# Reading a nanobody interface on a DUF1573 protein

A leucine on a strand of the target, a DUF1573 domain-containing protein from Bacteroidales, offers a hydrophobic foothold among threonines and acidic residues. Here we compare variants of a nanobody modelled against that site. The structures and binding outcomes all come from computer prediction, not from measurement.

Target sequence: MKHLMLLLSVFFISIATCGAKKQDNNGTPDILFEEVSHDFGRIPEKGGNVTHDFYFTNTGTAPLVIVTVSASCGCTTPKFTEKPIAPGKREKISITYSPNQRPGEFSKNAYVRTNIKGPNKKITLKIKGFVVPANK

Starting nanobody: QLQLVESGGGLVQPGGSLRLSCEASGFTFSISKMAWYRQAPGKQRELVAFITSDGRTNYADSVKGRFTISRDNAKNTVYLQMNSLRPEDTAIYYCAKPYRDPDGGYELYWGKGTPVTVSS

Co-folded model of the target and the binder:
Amino acid sequence: MKHLMLLLSVFFISIATCGAKKQDNNGTPDILFEEVSHDFGRIPEKGGNVTHDFYFTNTGTAPLVIVTVSASCGCTTPKFTEKPIAPGKREKISITYSPNQRPGEFSKNAYVRTNIKGPNKKITLKIKGFVVPANK
Amino acid sequence: QLQLVESGGGLVQPGGSLRLSCEASGFTFSISKMAWYRQAPGKQRELVAFITSDGRTNYADSVKGRFTISRDNAKNTVYLQMNSLRPEDTAIYYCAKPYRDPDGGYELYWGKGTPVTVSS
Repeated sequence: MKHLMLLLSVFFISIATCGAKKQDNNGTPDILFEEVSHDFGRIPEKGGNVTHDFYFTNTGTAPLVIVTVSASCGCTTPKFTEKPIAPGKREKISITYSPNQRPGEFSKNAYVRTNIKGPNKKITLKIKGFVVPANK
Repeated sequence: QLQLVESGGGLVQPGGSLRLSCEASGFTFSISKMAWYRQAPGKQRELVAFITSDGRTNYADSVKGRFTISRDNAKNTVYLQMNSLRPEDTAIYYCAKPYRDPDGGYELYWGKGTPVTVSS
């Protein structure tokens, strides 16, 4: 009985040692976008808003967080999840453009900031196109 | 300077296979993640597959089970094995490397591409 208890104690210590390696949390998030620019082409001024989804994958080993997405003007509205994105998971950032009263060519930026450490924290997503004036 | 040179494209019949290669130079390949993108006529460029430096892979749903990405760090080369090819796989295939500008930008760096045509 006591030598069996000792063997179980040694066995549990070994199991706990093996399990502890997963608690290091030294992983790093990383990101890969499927595209970073989208051309809406020609869109009508009175045709309503247009939206493009920029898909990406967490290519890292730790949870990825989209901290902010900021637009260059009020014509451009981002939407994104604030939930952590697990390694290997695919998610999107939606960028909506309002063409009303904005005829002509446009090129707008949305700036993505993540929890990825280091000096290169900002990622630029671009939308472009041409707004066809109303009454033509 | 940084170069990505794709090869192995061509004309193939539906159900056929091709193996694309991308030779890389001008950066430390062994610590870089690499990707394959494709662009069909009149469409936006799309991600096909990626491979991390430690060998983890991911695939677009449209190619899962048919395409395999792999790497050989000794040759600074990434591969795309394409099986069970379909006409909708017709595109220019680009090898790509994500690059972070020292001043905080994010870019996708790619080669000139290798054309693949799947046709009877």

Numbering runs sequentially along each chain, without an antibody scheme. At the start, binder Leu47, Phe50 and Pro98 surround that leucine, target Leu32. Binder Lys33 pairs with target Asp30, while binder Tyr37, Arg56 and Tyr106 hydrogen-bond to the target's backbone.

Each mutant is built from and compared with the best design so far, called the reference. Residues belong to the binder unless marked as the target's.

## Mutant 1

Is it true that changing glycine 104 to aspartate leaves predicted binding unaffected? No, it drops sharply.

Gly104, in CDR3, only grazes target Pro119, Asn120 and Lys122. A charged side chain may be awkward in this loop, but the mutant has no reliable docked structure to show why. The starting design remains the reference.

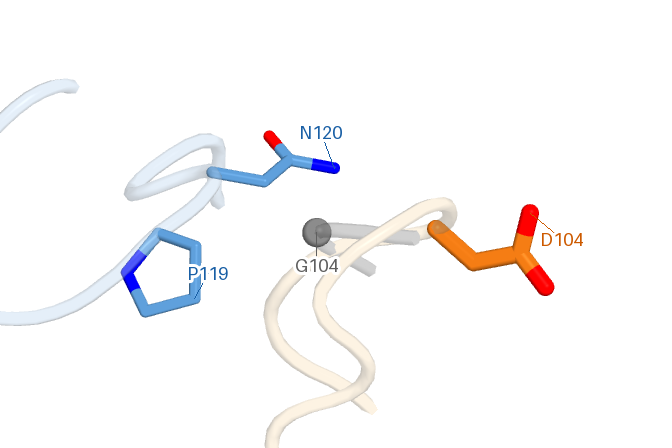
Glycine 104 to aspartate near target Pro119 and Asn120, with the old residue gray, the new one orange and the target's residues blue. Each close-up shows one of several predicted models, with close polar atoms joined by dashes; some don't hold up in repeat predictions, and the text doesn't count them.

## Mutant 2

The phenylalanine 50 to methionine mutant and the reference bind about equally in the model: true or false? False; the mutant is predicted to bind far worse.

In CDR2, Phe50 lies against target Leu32, Thr57 and Thr59. With methionine, the binder cannot be placed confidently. A flexible chain is probably a poor substitute for a broad, rigid ring on this patch.

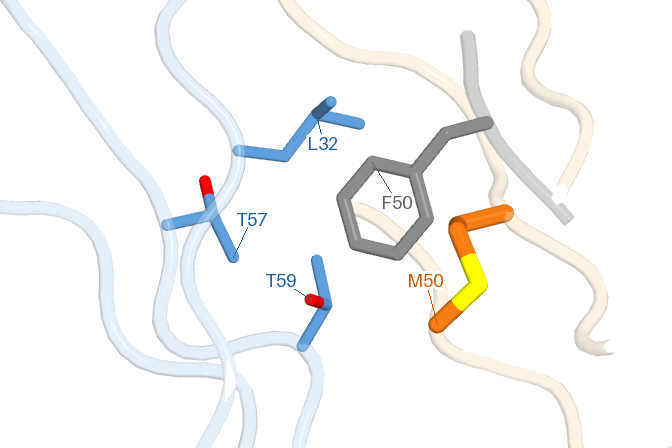
Phenylalanine 50 to methionine, with target Leu32, Thr57 and Thr59.

## Mutant 3

Does predicted binding go up, go down or stay flat after changing arginine 100 to tyrosine? Up, by a large margin.

Arg100 in CDR3 only skims target Asp30, Ile31, Ile116 and Asn120. Tyr100 rests against target Lys121, where a neutral ring plausibly suits the lysine better than another positive charge. Lys33 also gains a hydrogen bond to the backbone of target Ile31, and Tyr106 pairs backbones with target Lys122. This mutant becomes the reference.

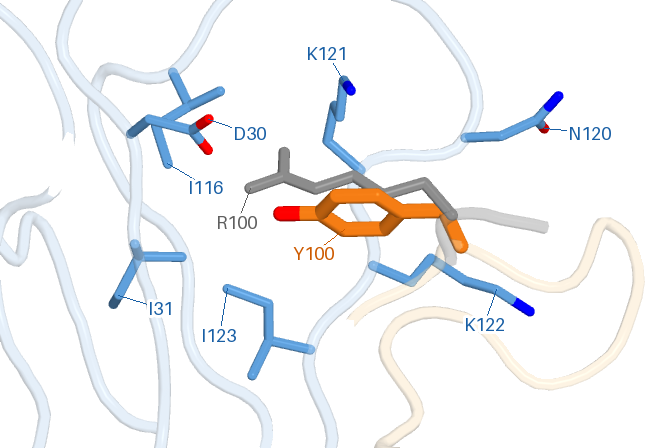
Arginine 100 to tyrosine, with target residues including Asp30, Asn120 and Lys121.

## Mutant 4

Which word fits predicted binding after changing arginine 56 to glycine, proline 98 to valine, glycine 105 to serine and tyrosine 106 to asparagine: stronger or weaker? Much weaker.

In the reference, Arg56 in CDR2 holds the backbone of target Thr59 and Gly60. In CDR3, Pro98 meets target Leu32, Gly105 grazes target Lys122, and Tyr106 nestles against target Phe33, Val36 and Ile123. The mutant yields no trustworthy complex, and the blame cannot be assigned to one edit.

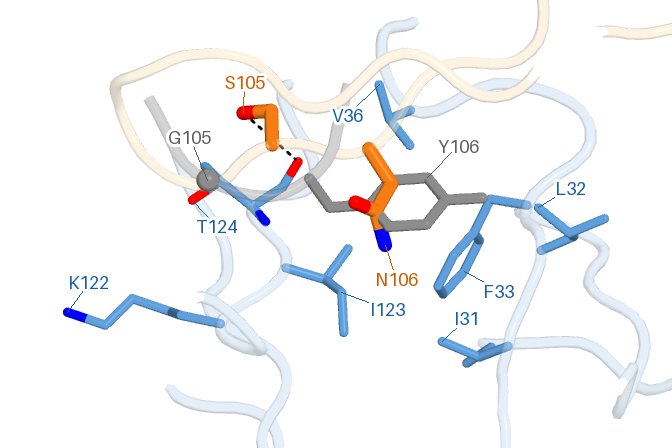
Tyrosine 106 to asparagine and glycine 105 to serine, near target Phe33, Val36, Lys122 and Ile123.

## Mutant 5

Would a mutant combining serine 53 to asparagine, asparagine 58 to tyrosine, proline 98 to alanine and glycine 104 to aspartate bind better or worse than the reference? Worse, according to the prediction.

In CDR2, position 53 stays unengaged, and Tyr58 replaces a backbone hydrogen bond to target Gly88 with packing. Ala98 scarcely reaches target Leu32, Asp104 brushes target Lys122, and Lys33 loses its hydrogen bonds to target Ile31 and Thr59. New bonds from the backbone of Asp101 and Pro102 to target Asn120 apparently do not compensate.

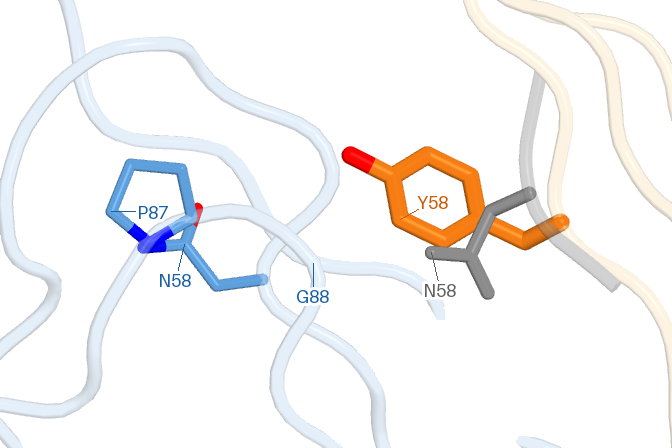
Asparagine 58 to tyrosine in the binder, beside the target's Asn58, Pro87 and Gly88.

## Mutant 6

Is it true that changing lysine 33 to alanine, proline 98 to alanine, aspartate 101 to threonine and glycine 105 to glutamate leaves predicted binding unaffected? Yes, essentially.

Ala33 in CDR1 gives up the lysine's contacts, including the salt bridge to target Asp30, and Ala98 draws back from target Leu32. Position 101 stays unengaged. Meanwhile Glu105 reaches target Lys122 and Thr124, so gains may be cancelling losses. The reference is unchanged.

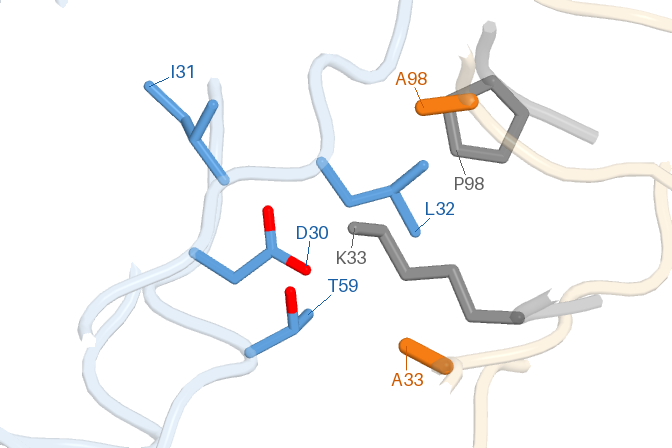
Lysine 33 to alanine and proline 98 to alanine, with target Asp30, Ile31, Leu32 and Thr59.

## Mutant 7

With glycine 105 to glutamate alone, mutant and reference bind about equally: true or false? False; the mutant is predicted to bind better.

Where glycine hardly meets the target, glutamate lies along target Lys122 and hydrogen-bonds to the backbone and side chain of target Thr124. Gly104 also pairs backbones with target Lys122. A long, negatively charged acceptor seems well matched to this lysine-bearing strand. The edit is carried forward.

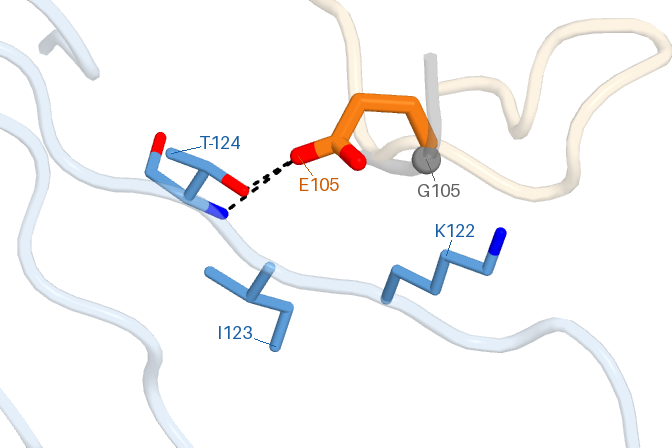
Glycine 105 to glutamate, with target Lys122, Ile123 and Thr124.

## Mutant 8

Up, down or flat: where does predicted binding go after changing arginine 56 to histidine? Down.

Arg56 hydrogen-bonds to the backbone of target Thr59 and Gly60 and leans on target Thr61. Histidine keeps none of this, perhaps because it is too short. Lys33 also loses its bond to target Ile31, although framework Gln44 gains one to target His52.

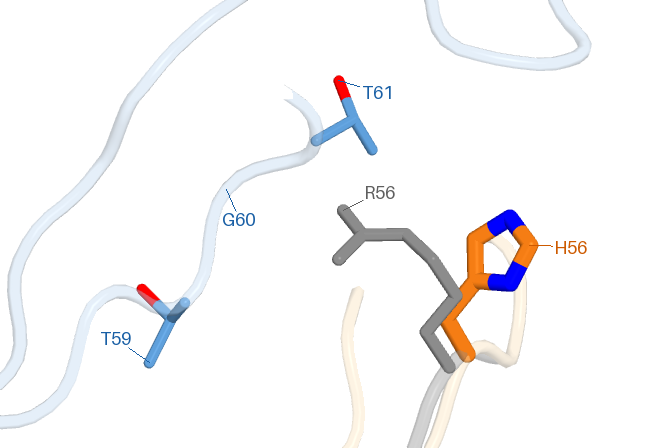
Arginine 56 to histidine, with target Thr59, Gly60 and Thr61.

## Mutant 9

Is stronger or weaker the word for predicted binding after changing arginine 56 to lysine? Weaker.

Lysine preserves the charge yet also lets go of the target loop, and the bond from Lys33 to target Ile31 again disappears. Together with histidine, this suggests that the loop favors arginine's reach and forked array of hydrogen-bond donors.

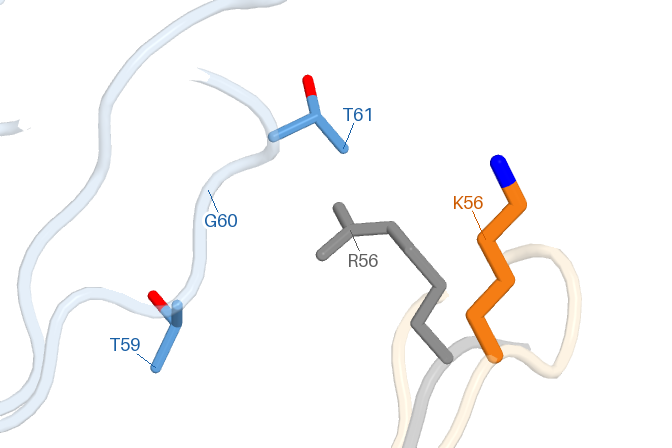
Arginine 56 to lysine, with target Thr59, Gly60 and Thr61.

## Mutant 10

Would a mutant combining phenylalanine 50 to histidine, glycine 104 to glutamate, tyrosine 106 to isoleucine and leucine 108 to asparagine bind the target better or worse than the reference? Far worse, the model predicts.

The edits replace the rings that cover target Leu32 and Phe33, the glycine paired with target Lys122, and a lightly engaged CDR3 leucine. Lost hydrophobic packing is a reasonable suspect, but no dependable arrangement emerges to confirm it.

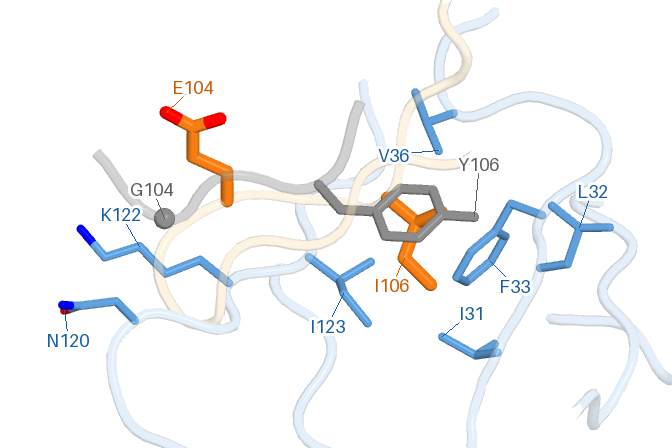
Tyrosine 106 to isoleucine and glycine 104 to glutamate, laid onto the reference's pose near target Phe33, Val36, Lys122 and Ile123.

## Mutant 11

Is it true that predicted binding is indifferent to changing threonine 52 to aspartate? No, it falls.

Thr52 in CDR2 just brushes target Thr59, and aspartate makes no lasting contact. The cost seems to arise nearby: Phe50 leaves target Thr57, Asn58 loses its bond to target Gly88, and Lys33 switches from the backbone of target Ile31 to that of target Thr59.

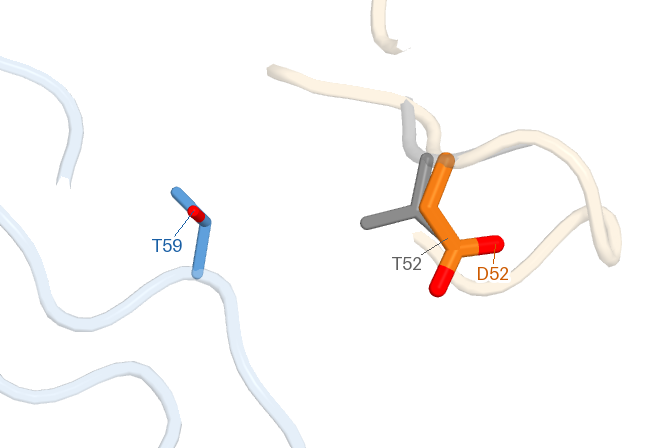
Threonine 52 to aspartate, beside target Thr59.

## Mutant 12

The leucine 108 to tyrosine mutant binds about as well as the reference: true or false? False; its computed binding is worse.

Leu108 lightly touches the target from Leu32 to Glu35. Tyrosine adds a hydrogen bond to the backbone of target Phe33 and contact with target Val36, while Asn58 loses its bond to target Gly88. These contacts do not readily explain the decline.

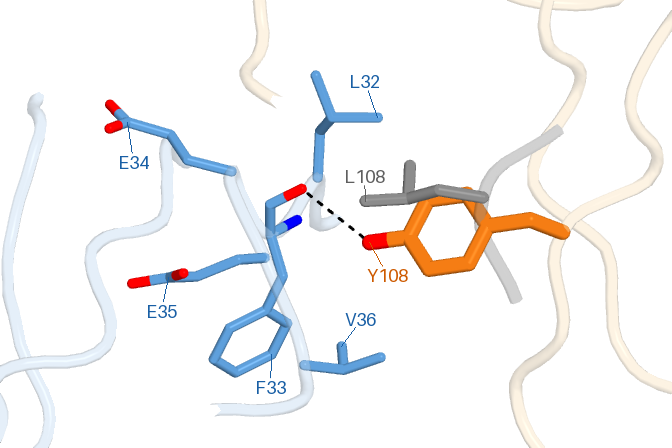
Leucine 108 to tyrosine, along target Leu32 through Val36.

## Mutant 13

After changing tyrosine 106 to phenylalanine, is predicted binding up, down or flat? Down, steeply.

The ring keeps its packing and even adds target Leu32, and the backbone pairing with target Lys122 survives. Without the hydroxyl, however, the hydrogen bond to the backbone of target Phe33 is gone, and Lys33 loses its bond to target Ile31. That hydroxyl appears to anchor the ring in a way packing cannot replace.

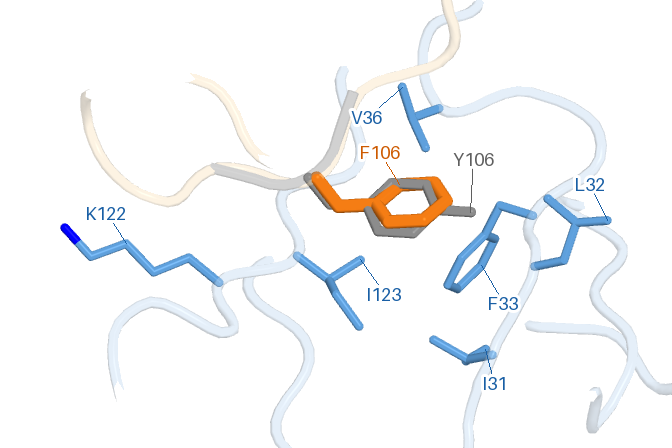
Tyrosine 106 to phenylalanine, among target Leu32, Phe33, Val36 and Ile123.

## Mutant 14

Stronger or weaker: which describes predicted binding after changing alanine 35 to valine, arginine 56 to proline, aspartate 103 to glutamate and glycine 104 to asparagine? Far weaker.

Val35 in CDR1 makes fuller contact with target Leu32, and positions 103 and 104 keep their backbone bonds to target Lys122. But Pro56 abandons the target loop, and Lys33 and Asn58 lose hydrogen bonds. Removing arginine probably contributes, as it does in single edits, though its share is unknown.

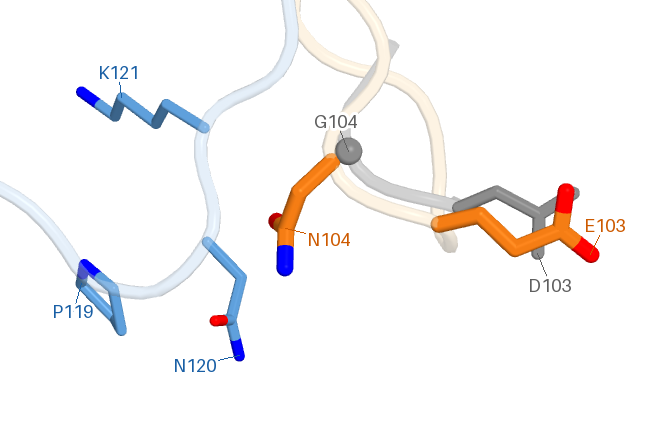
Glycine 104 to asparagine and aspartate 103 to glutamate, with target Pro119, Asn120 and Lys121.

## Mutant 15

Would a mutant with isoleucine 31 to lysine, lysine 33 to leucine, glutamate 107 to threonine and leucine 108 to phenylalanine bind better or worse than the reference? Better, by prediction.

Leu33 trades the lysine's salt bridge and hydrogen bonds for packing against target Leu32, while still touching target Thr59. Phe108 also settles on target Leu32, and positions 31 and 107 remain unengaged. Tyr106 gains a bond to the backbone of target Ile31, while Asn58 loses its bond to target Gly88. Fuller burial of the target leucine may explain the gain, but no edit is isolated. All four enter the reference.

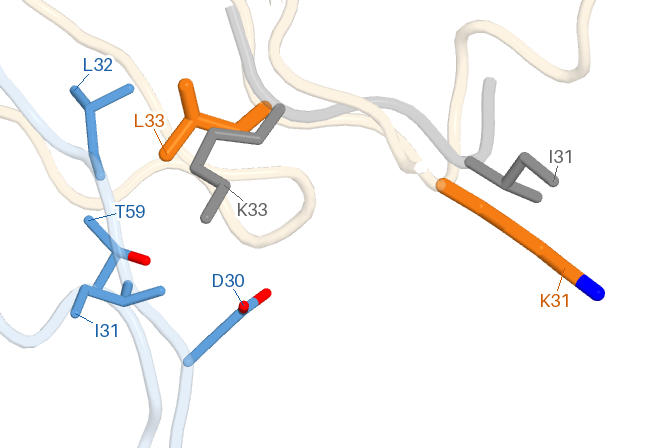
Lysine 33 to leucine and isoleucine 31 to lysine, with the target's Asp30, Ile31, Leu32 and Thr59.

## Mutant 16

Is it true that changing tyrosine 100 to proline, glycine 104 to aspartate, glutamate 105 to serine and phenylalanine 108 to leucine leaves predicted binding intact? No, it drops greatly.

Pro100 and Asp104 both meet target Pro119, but the tyrosine's contact with target Lys121 vanishes. Ser105 loses the bonds to target Thr124, and Leu108 hardly reaches target Leu32. Shortening several engaged side chains at once likely loosens CDR3.

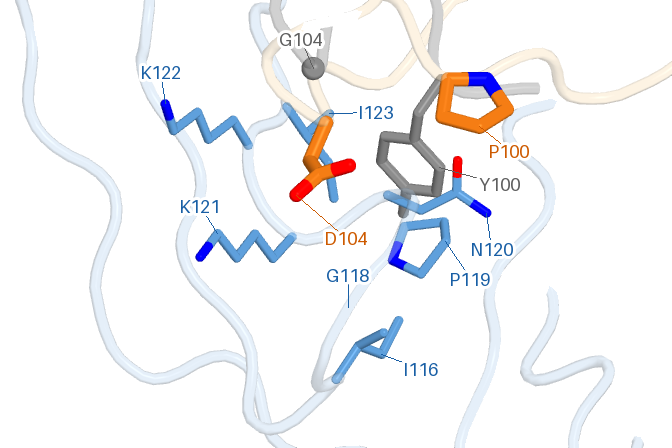
Glycine 104 to aspartate and tyrosine 100 to proline, near target Pro119, Lys121 and Lys122.

## Mutant 17

A mutant with phenylalanine 50 to tryptophan, threonine 52 to valine, tyrosine 100 to isoleucine and glutamate 105 to glutamine binds about as well as the reference: true or false? False; it is expected to bind far worse.

Trp50, Val52 and Ile100 keep their predecessors' partners. Gln105 still bonds to the side chain of target Thr124, but shifts its backbone partner to target Lys122. Losing the negative charge may matter, yet such similar contacts leave the size of the drop unexplained.

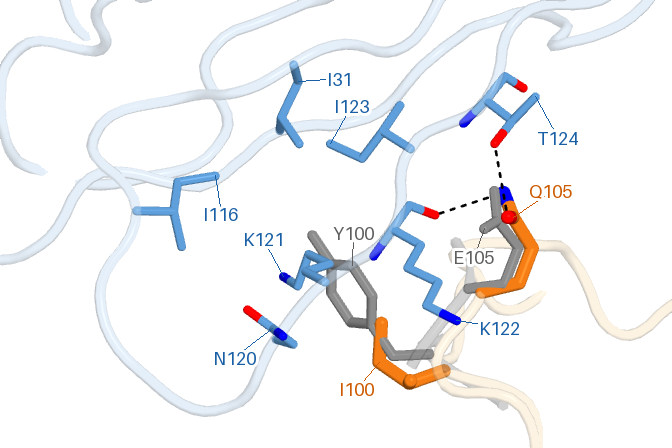
Glutamate 105 to glutamine and tyrosine 100 to isoleucine, near target Lys121, Lys122 and Thr124.

## What this target wants

The best design is mutant 15, which has a confidently modelled interface and is predicted to bind far better than the start. It carries Lys31, Leu33, Tyr100, Glu105, Thr107 and Phe108.

Final nanobody: QLQLVESGGGLVQPGGSLRLSCEASGFTFSKSLMAWYRQAPGKQRELVAFITSDGRTNYADSVKGRFTISRDNAKNTVYLQMNSLRPEDTAIYYCAKPYYDPDGEYTFYWGKGTPVTVSS

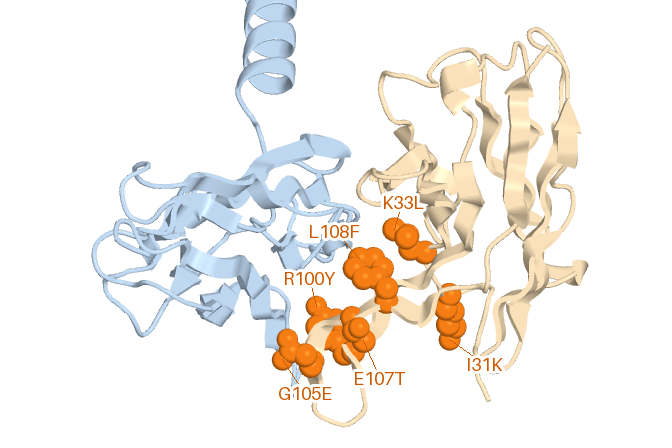
The final complex, with the target pale blue, the binder pale orange and side chains that differ from the start as orange spheres.

The predictions favor a hydrophobic collar around target Leu32, built from Leu33, Leu47, Phe50, Pro98 and Phe108. The salt bridge to target Asp30 appears dispensable when that collar is present.

They also favor hydrogen bonds to exposed target backbone: Tyr106 with its hydroxyl at target Phe33, and Arg56 at target Thr59 and Gly60. Framework Tyr37 and Gln44 add bonds to target Phe33 and Glu35, respectively, though neither is varied here. Along target Lys121 to Thr124, the preferred CDR3 has tyrosine at 100, glycine at 104 and glutamate at 105.

The edits to avoid, on these predictions, are removing the hydroxyl at 106, histidine or lysine at 56, methionine at 50, aspartate at 52 and tyrosine at 108. Every mutant replacing Gly104 also fares worse, although only aspartate is tested alone.